The target was a eukaryotic protein containing an ATP-dependent DNA ligase family domain. Its binding site was made mostly of strands and loops, with a few helical residues, and offered glycine-rich backbone, several basic side chains and some aromatic ones.

Target sequence: MDNTGDSLDLIGAYNGRGKRTGSFGGFLLACYDDKKEEFQSICKIGSGFSEQMLNEISLRLKNQVIRHPKSYYRFTDATKPDVWLEPTEVWEVKAADLSISPVYLAAAGSVDVIKGISQRFPRLIHVREDKKPEDATTSGQVADIYVSCSKHQPWKQLI

Starting binder, a 74-residue minibinder: MNLEEAEKIINEFFEDPSKDPEKGLAKYDFTEEFFDKGVEKYYKEWMGGSIEEAKAYAKEMRELYKKYKKELNQ

All structures and binding effects described here were predicted by computation, and none was measured in the laboratory.

In the starting model, the binder's first helix lay against target Ser47, Gly48 and Arg123. Its second helix touched target Ala96, its third covered the target stretch from Lys44 to Gly46, and its fourth gathered around target Phe121. Each mutant was made from the parent, meaning the best design up to that point, and compared with it.

## Mutant 1

Phe14His, Glu45Trp and Met47Leu together were computed to be unfavorable, and the parent was kept. In the parent, the backbone of binder Phe14 hydrogen-bonded to target Ser47 and Gly48. On the third helix, Met47 rested on target Lys44, Ile45 and Gly46, while Glu45 only grazed target Arg17, Lys19 and Arg20. The mutant could not be placed reliably on the target, so its contacts were unknown and no single edit could be blamed.

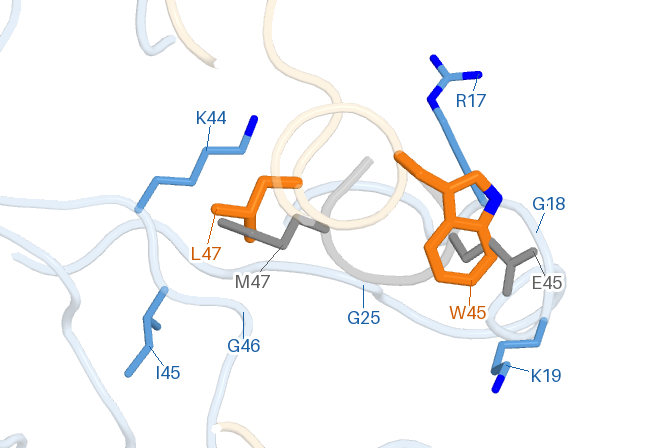
Met47Leu and Glu45Trp near target Arg17, Lys19, Lys44, Ile45 and Gly46, with old side chains in gray, new ones in orange and target residues in blue. Throughout, dashed lines are the polar contacts of just the one model drawn; the description keeps to bonds found in a majority of the models.

## Mutant 2

The calculation disfavored the combination of Asp16Glu, Glu22Val and Leu64Arg, which was dropped. Binder Asp16 had offered a backbone hydrogen bond to target Arg123, Glu22 had leaned on target Ala96, and Leu64 on target Phe121. No dependable binding geometry emerged. Putting a positive charge in place of a hydrophobic contact may have been costly, but the three edits were not tested separately.

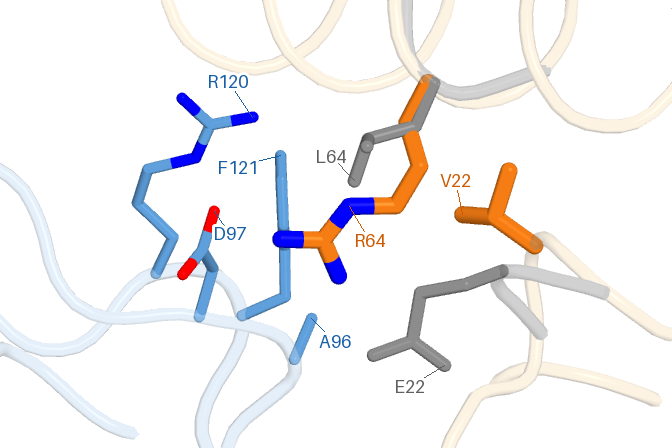
Leu64Arg and Glu22Val near target Ala96, Asp97, Arg120 and Phe121, with the mutant laid onto the parent's pose.

## Mutant 3

With Pro17Leu the modelled interface improved, and this mutant became the parent. Pro17, in the binder's first helix, had sat against target Gly48 and made a backbone hydrogen bond to target Arg123. Leucine merely brushed target Ile159, and the binder shifted on the site. Binder Phe14 gave up its hydrogen bond to target Ser47 and settled against target Phe121 and Arg123. The salt bridge from binder Glu15 to target Lys19 also disappeared, as did the bond from binder Lys19 to target Arg123. Proline restricts the backbone, so the benefit probably came from the new seating that its removal allowed.

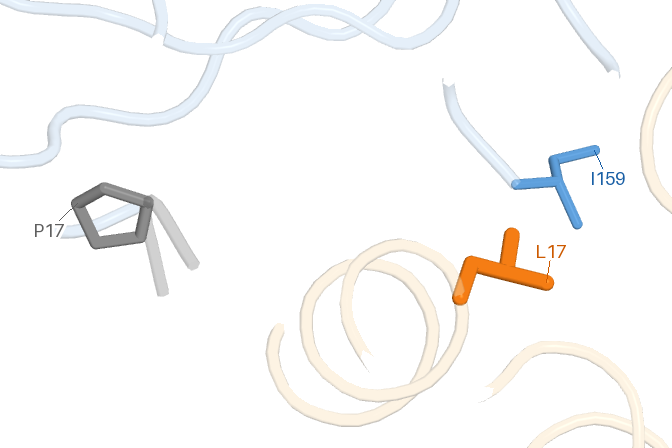
Pro17Leu and target Ile159, with the old binder laid onto the new pose.

## Mutant 4

Met61Tyr was predicted to be helpful and was carried forward. Both side chains reached from the binder's fourth helix to target Phe121, but a rigid aromatic ring plausibly matched that phenyl group better than a flexible methionine did. Elsewhere, binder Glu71 gained a hydrogen bond to target Trp155, and binder Met47 lost a backbone hydrogen bond to target Lys44.

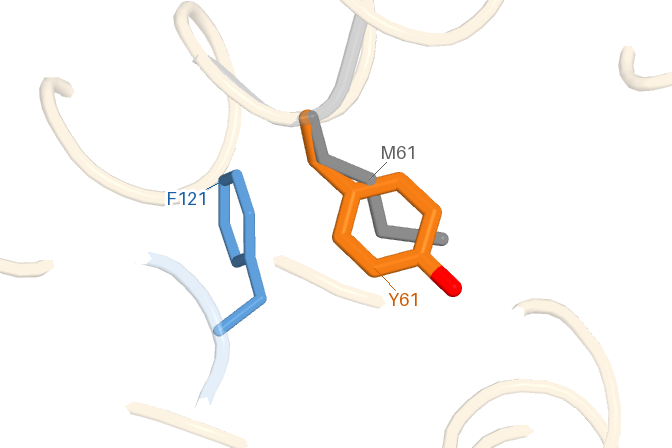
Met61Tyr beside target Phe121.

## Mutant 5

The calculation favored Tyr68Met, so it joined the parent. Farther along the fourth helix, methionine lay against target Trp155 just as tyrosine had. Its flexibility may have let the binder settle more comfortably around the large indole ring. Salt bridges appeared from binder Glu7 to target Lys19 and from binder Glu22 to target Lys156, along with a hydrogen bond from binder Tyr43 to target Lys44. Binder Glu60 came away from target Phe121.

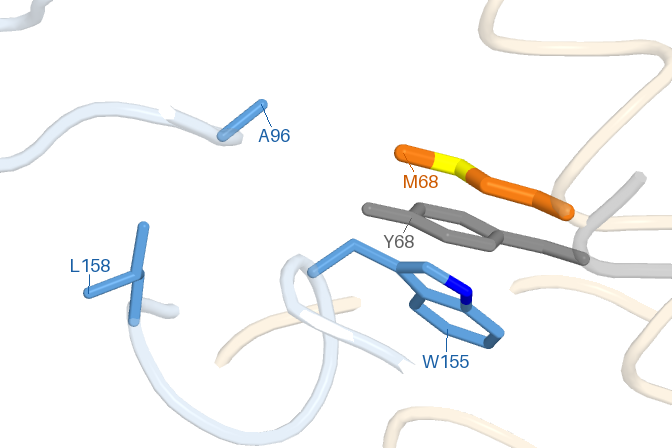
Tyr68Met among target Ala96, Trp155 and Leu158.

## Mutant 6

The mutant carrying Glu45Asp and Lys67Thr was expected to be a stronger binder, and both edits were retained. Binder position 45 stayed at the fringe of target Arg17 and Gly18. Binder Lys67 had skimmed target Pro154, whereas threonine made no lasting contact. The clearest change was next to position 45, where binder Trp46 formed a backbone-to-backbone hydrogen bond with target Arg17. The edited residues' own contacts did not explain the gain, and neither could be credited alone.

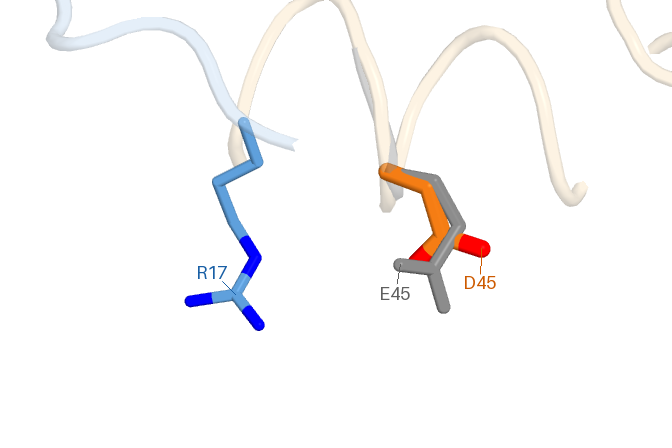
Glu45Asp next to target Arg17.

## Mutant 7

Phe14Gln was computed to be strongly unfavorable and was not kept. The binder's phenylalanine had been packed against target Phe121 and Arg123, and with glutamine the model found no reliable placement. A phenyl ring suits both an aromatic neighbor and the flat face of an arginine, and this parent apparently depended on that packing.

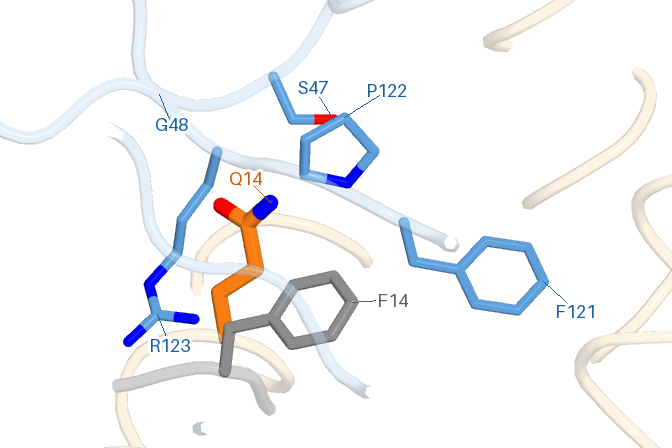
Phe14Gln near target Ser47, Phe121 and Arg123, with the mutant laid onto the parent's pose.

## Mutant 8

When Phe14Gln was paired with Tyr61Leu, the modelled interface deteriorated sharply, leaving the parent unchanged. Binder Gln14 still lay against target Phe121 and Arg123, and added hydrogen bonds to target Ser47 and the backbone of Phe121 and Pro122. Binder Leu61 still touched target Phe121. However, binder Tyr57 and Leu64 both left that ring, and binder Tyr43 lost its hydrogen bond to target Lys44. New contacts, including binder Phe13 on target Phe121, evidently did not make up for removing two aromatic side chains from this patch.

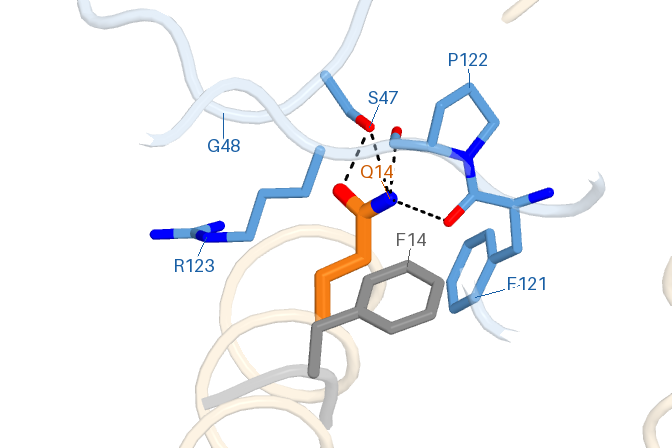
Phe14Gln among target Ser47, Gly48, Phe121, Pro122 and Arg123.

## Mutant 9

Phe14Gln with Glu15Gln was predicted to be very harmful, and the pair was discarded. Binder position 15 had no stable contact before or after. Gln14 kept the packing on target Arg123 but not on Phe121, and the binder moved. Binder Ser18 reached target Arg123 and Met68 reached target Ile159, but the third helix paid for the shift: Tyr42 lost its hydrogen bonds to target Arg20 and Gly46, and Tyr43 its bond to target Lys44.

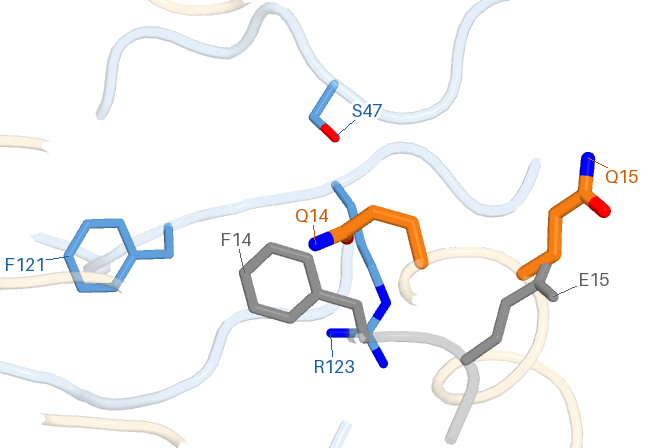
Phe14Gln and Glu15Gln with target Ser47, Phe121 and Arg123.

## Mutant 10

On its own, Tyr61Leu was heavily disfavored by the calculation, so tyrosine stayed. Leucine remained in contact with target Phe121, yet binder Tyr42 lost its hydrogen bond to target Arg20 and binder Trp46 its backbone bond to target Arg17. Binder Ser18 picked up a contact with target Ile159. Since tyrosine outperformed both methionine and leucine, this position seemed to call for a broad ring rather than just a hydrophobic group.

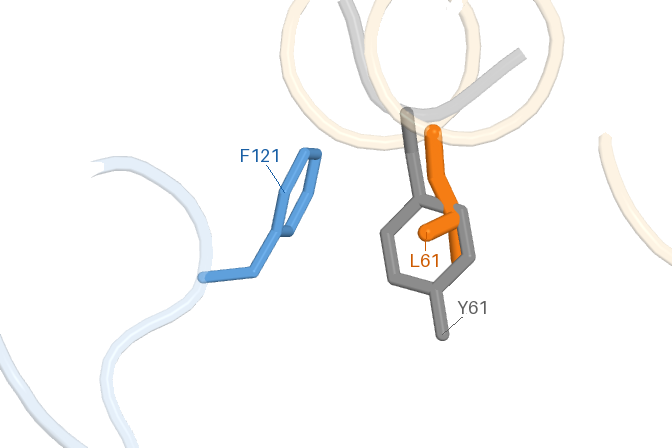
Tyr61Leu against target Phe121.

## Mutant 11

Glu7Tyr, Phe14Gln and Lys44Phe together were computed to be favorable, and all three passed into the parent. On the binder's first helix, Glu7 had formed salt bridges with target Lys19 and Arg20. Tyrosine instead lay on target Ser47 and hydrogen-bonded to the backbone of Gly46 and Phe49. Binder Gln14 exchanged packing on target Phe121 for hydrogen bonds to that residue's backbone and to Ser47, while staying against Arg123. On the third helix, binder Lys44 had hardly met target Arg17, whereas phenylalanine packed against it and made a backbone hydrogen bond.

Binder Ser18 also bonded to target Arg123, and binder Tyr42 traded its bond to target Arg20 for contacts with Gly46 and Ser47. Binder Trp46 lost its contacts with target Arg17 and Lys19. Because Phe14Gln alone had been predicted to do harm, one or both new aromatic residues probably supplied the support it needed, though their shares were not separated.

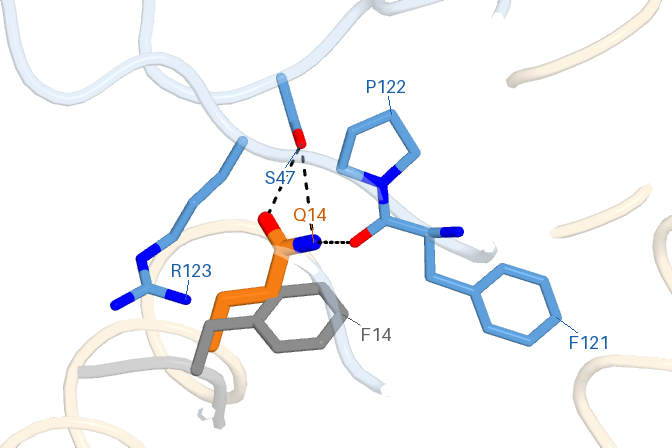
Phe14Gln with target Ser47, Phe121, Pro122 and Arg123.

## Mutant 12

Leu64Val was expected to give a much weaker binder and was set aside. Valine still touched target Phe121, but binder Gln14 lost its packing on target Arg123, and the salt bridge between binder Glu22 and target Lys156 broke. Valine is shorter than leucine and less suited to helices, so it may have underfilled the space or unsettled the fourth helix.

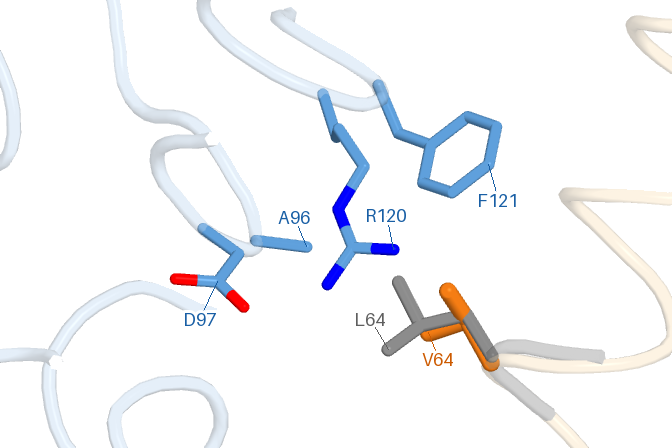
Leu64Val near target Ala96, Asp97, Arg120 and Phe121.

## Mutant 13

The modelled interface deteriorated greatly with Tyr43Asn, and the parent stood. The binder's tyrosine had rested along target Lys44, while the small, polar asparagine held no persistent contact. Binder Glu53 formed a salt bridge with that lysine, but the first helix loosened: Tyr7 lost its bond to target Gly46 and its packing on Ser47, and Gln14 lost its bond to target Phe121. The ring at position 43 thus appeared to help position the whole binder.

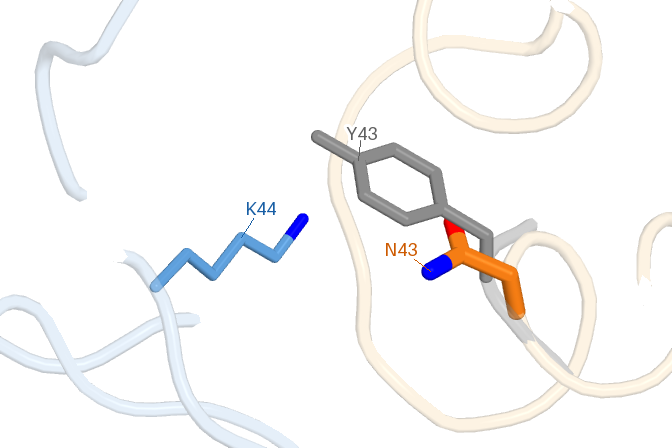
Tyr43Asn beside target Lys44.

## Mutant 14

Tyr57Lys was predicted to be severely harmful and was not adopted. Binder Tyr57 had been part of the fourth-helix cluster around target Phe121, and the mutant yielded no trustworthy pose. A flexible, charged lysine was presumably a poor substitute for an aromatic face there.

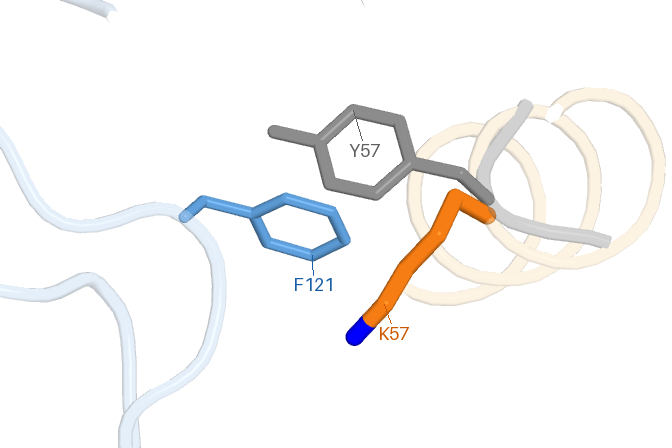
Tyr57Lys near target Phe121, with the mutant laid onto the parent's pose.

## Mutant 15

Leu64Phe was predicted to be harmless but brought no clear gain, so leucine was kept. Binder Phe64 preserved the contact with target Phe121 and extended to target Ala96, Asp97, Arg120 and Trp155. The wider reach did not translate into a better prediction. Together with the valine result, this suggested that the position needed a hydrophobic side chain of about leucine's reach and could tolerate a larger one.

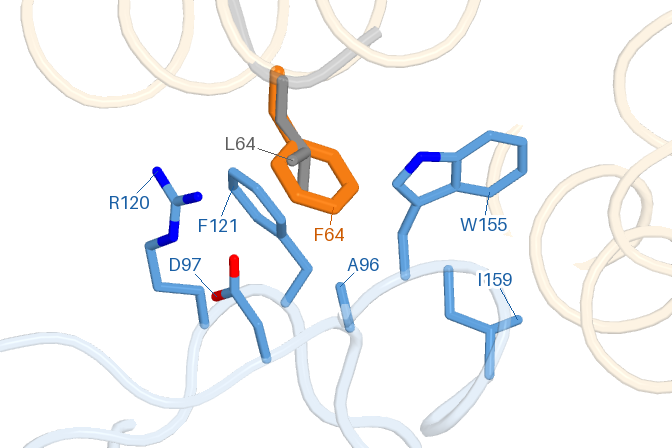
Leu64Phe among target Ala96, Asp97, Arg120, Phe121 and Trp155.

## Mutant 16

The calculation strongly disfavored Tyr43Lys, and the parent was retained. The binder's tyrosine had packed on target Lys44, and without it no convincing complex was modelled. Charge repulsion may have contributed, but neutral asparagine had also fared badly, so loss of the ring was the likelier common cause.

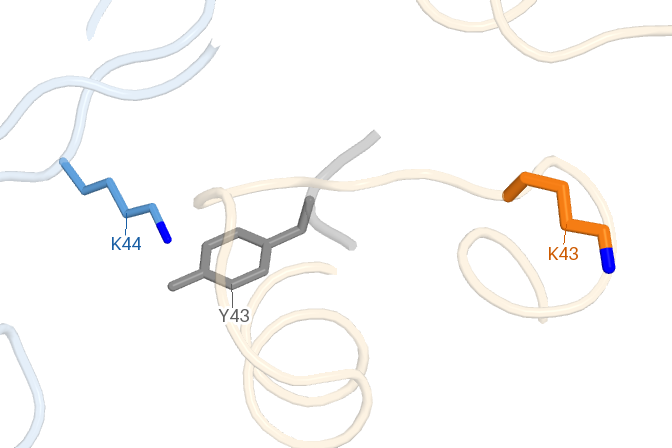
Tyr43Lys near target Lys44, with the mutant laid onto the parent's pose.

## The best design

The best design was mutant 11, which differed from the start by Glu7Tyr, Phe14Gln, Pro17Leu, Lys44Phe, Glu45Asp, Met61Tyr, Lys67Thr and Tyr68Met. It was expected to be a much stronger binder than the starting design, and its interface was modelled with confidence.

Final sequence: MNLEEAYKIINEFQEDLSKDPEKGLAKYDFTEEFFDKGVEKYYFDWMGGSIEEAKAYAKEYRELYKTMKKELNQ

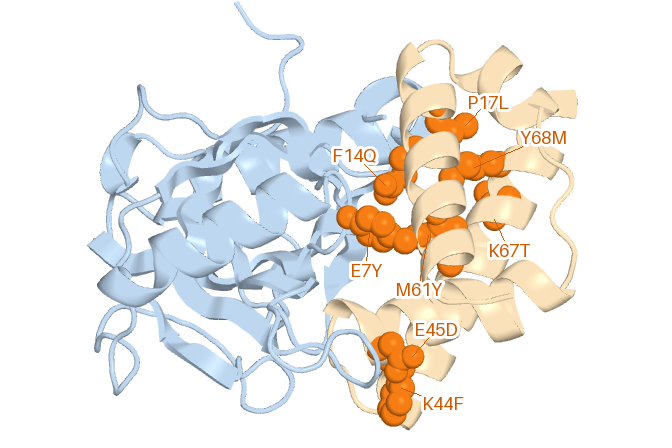
The whole final complex, with the target in pale blue, the binder in pale orange and side chains that differ from the start as orange spheres.

## What the predictions favored

Around target Phe121, the predictions favored a hydrophobic cluster of binder Tyr57, Tyr61 and Leu64, with phenylalanine an acceptable alternative at 64. Against target Trp155, they preferred methionine to tyrosine at binder position 68, and they preferred leucine to proline at 17, near target Ile159.

On the other side of the site, the favored design laid aromatic rings along basic side chains, with binder Tyr43 on target Lys44 and binder Phe44 on target Arg17. Binder Tyr7 and Tyr42 hydrogen-bonded to exposed backbone in the target loop from Gly46 to Phe49. Binder Trp46 and Met47 also packed in this region, although neither was tested alone. Position 14 was best left as phenylalanine unless glutamine came with Tyr7 and Phe44.

The changes to avoid, by these predictions, were lysine at binder position 43 or 57, asparagine at 43, leucine at 61 and valine at 64. Extra hydrogen bonds or salt bridges did not compensate for those losses of packing.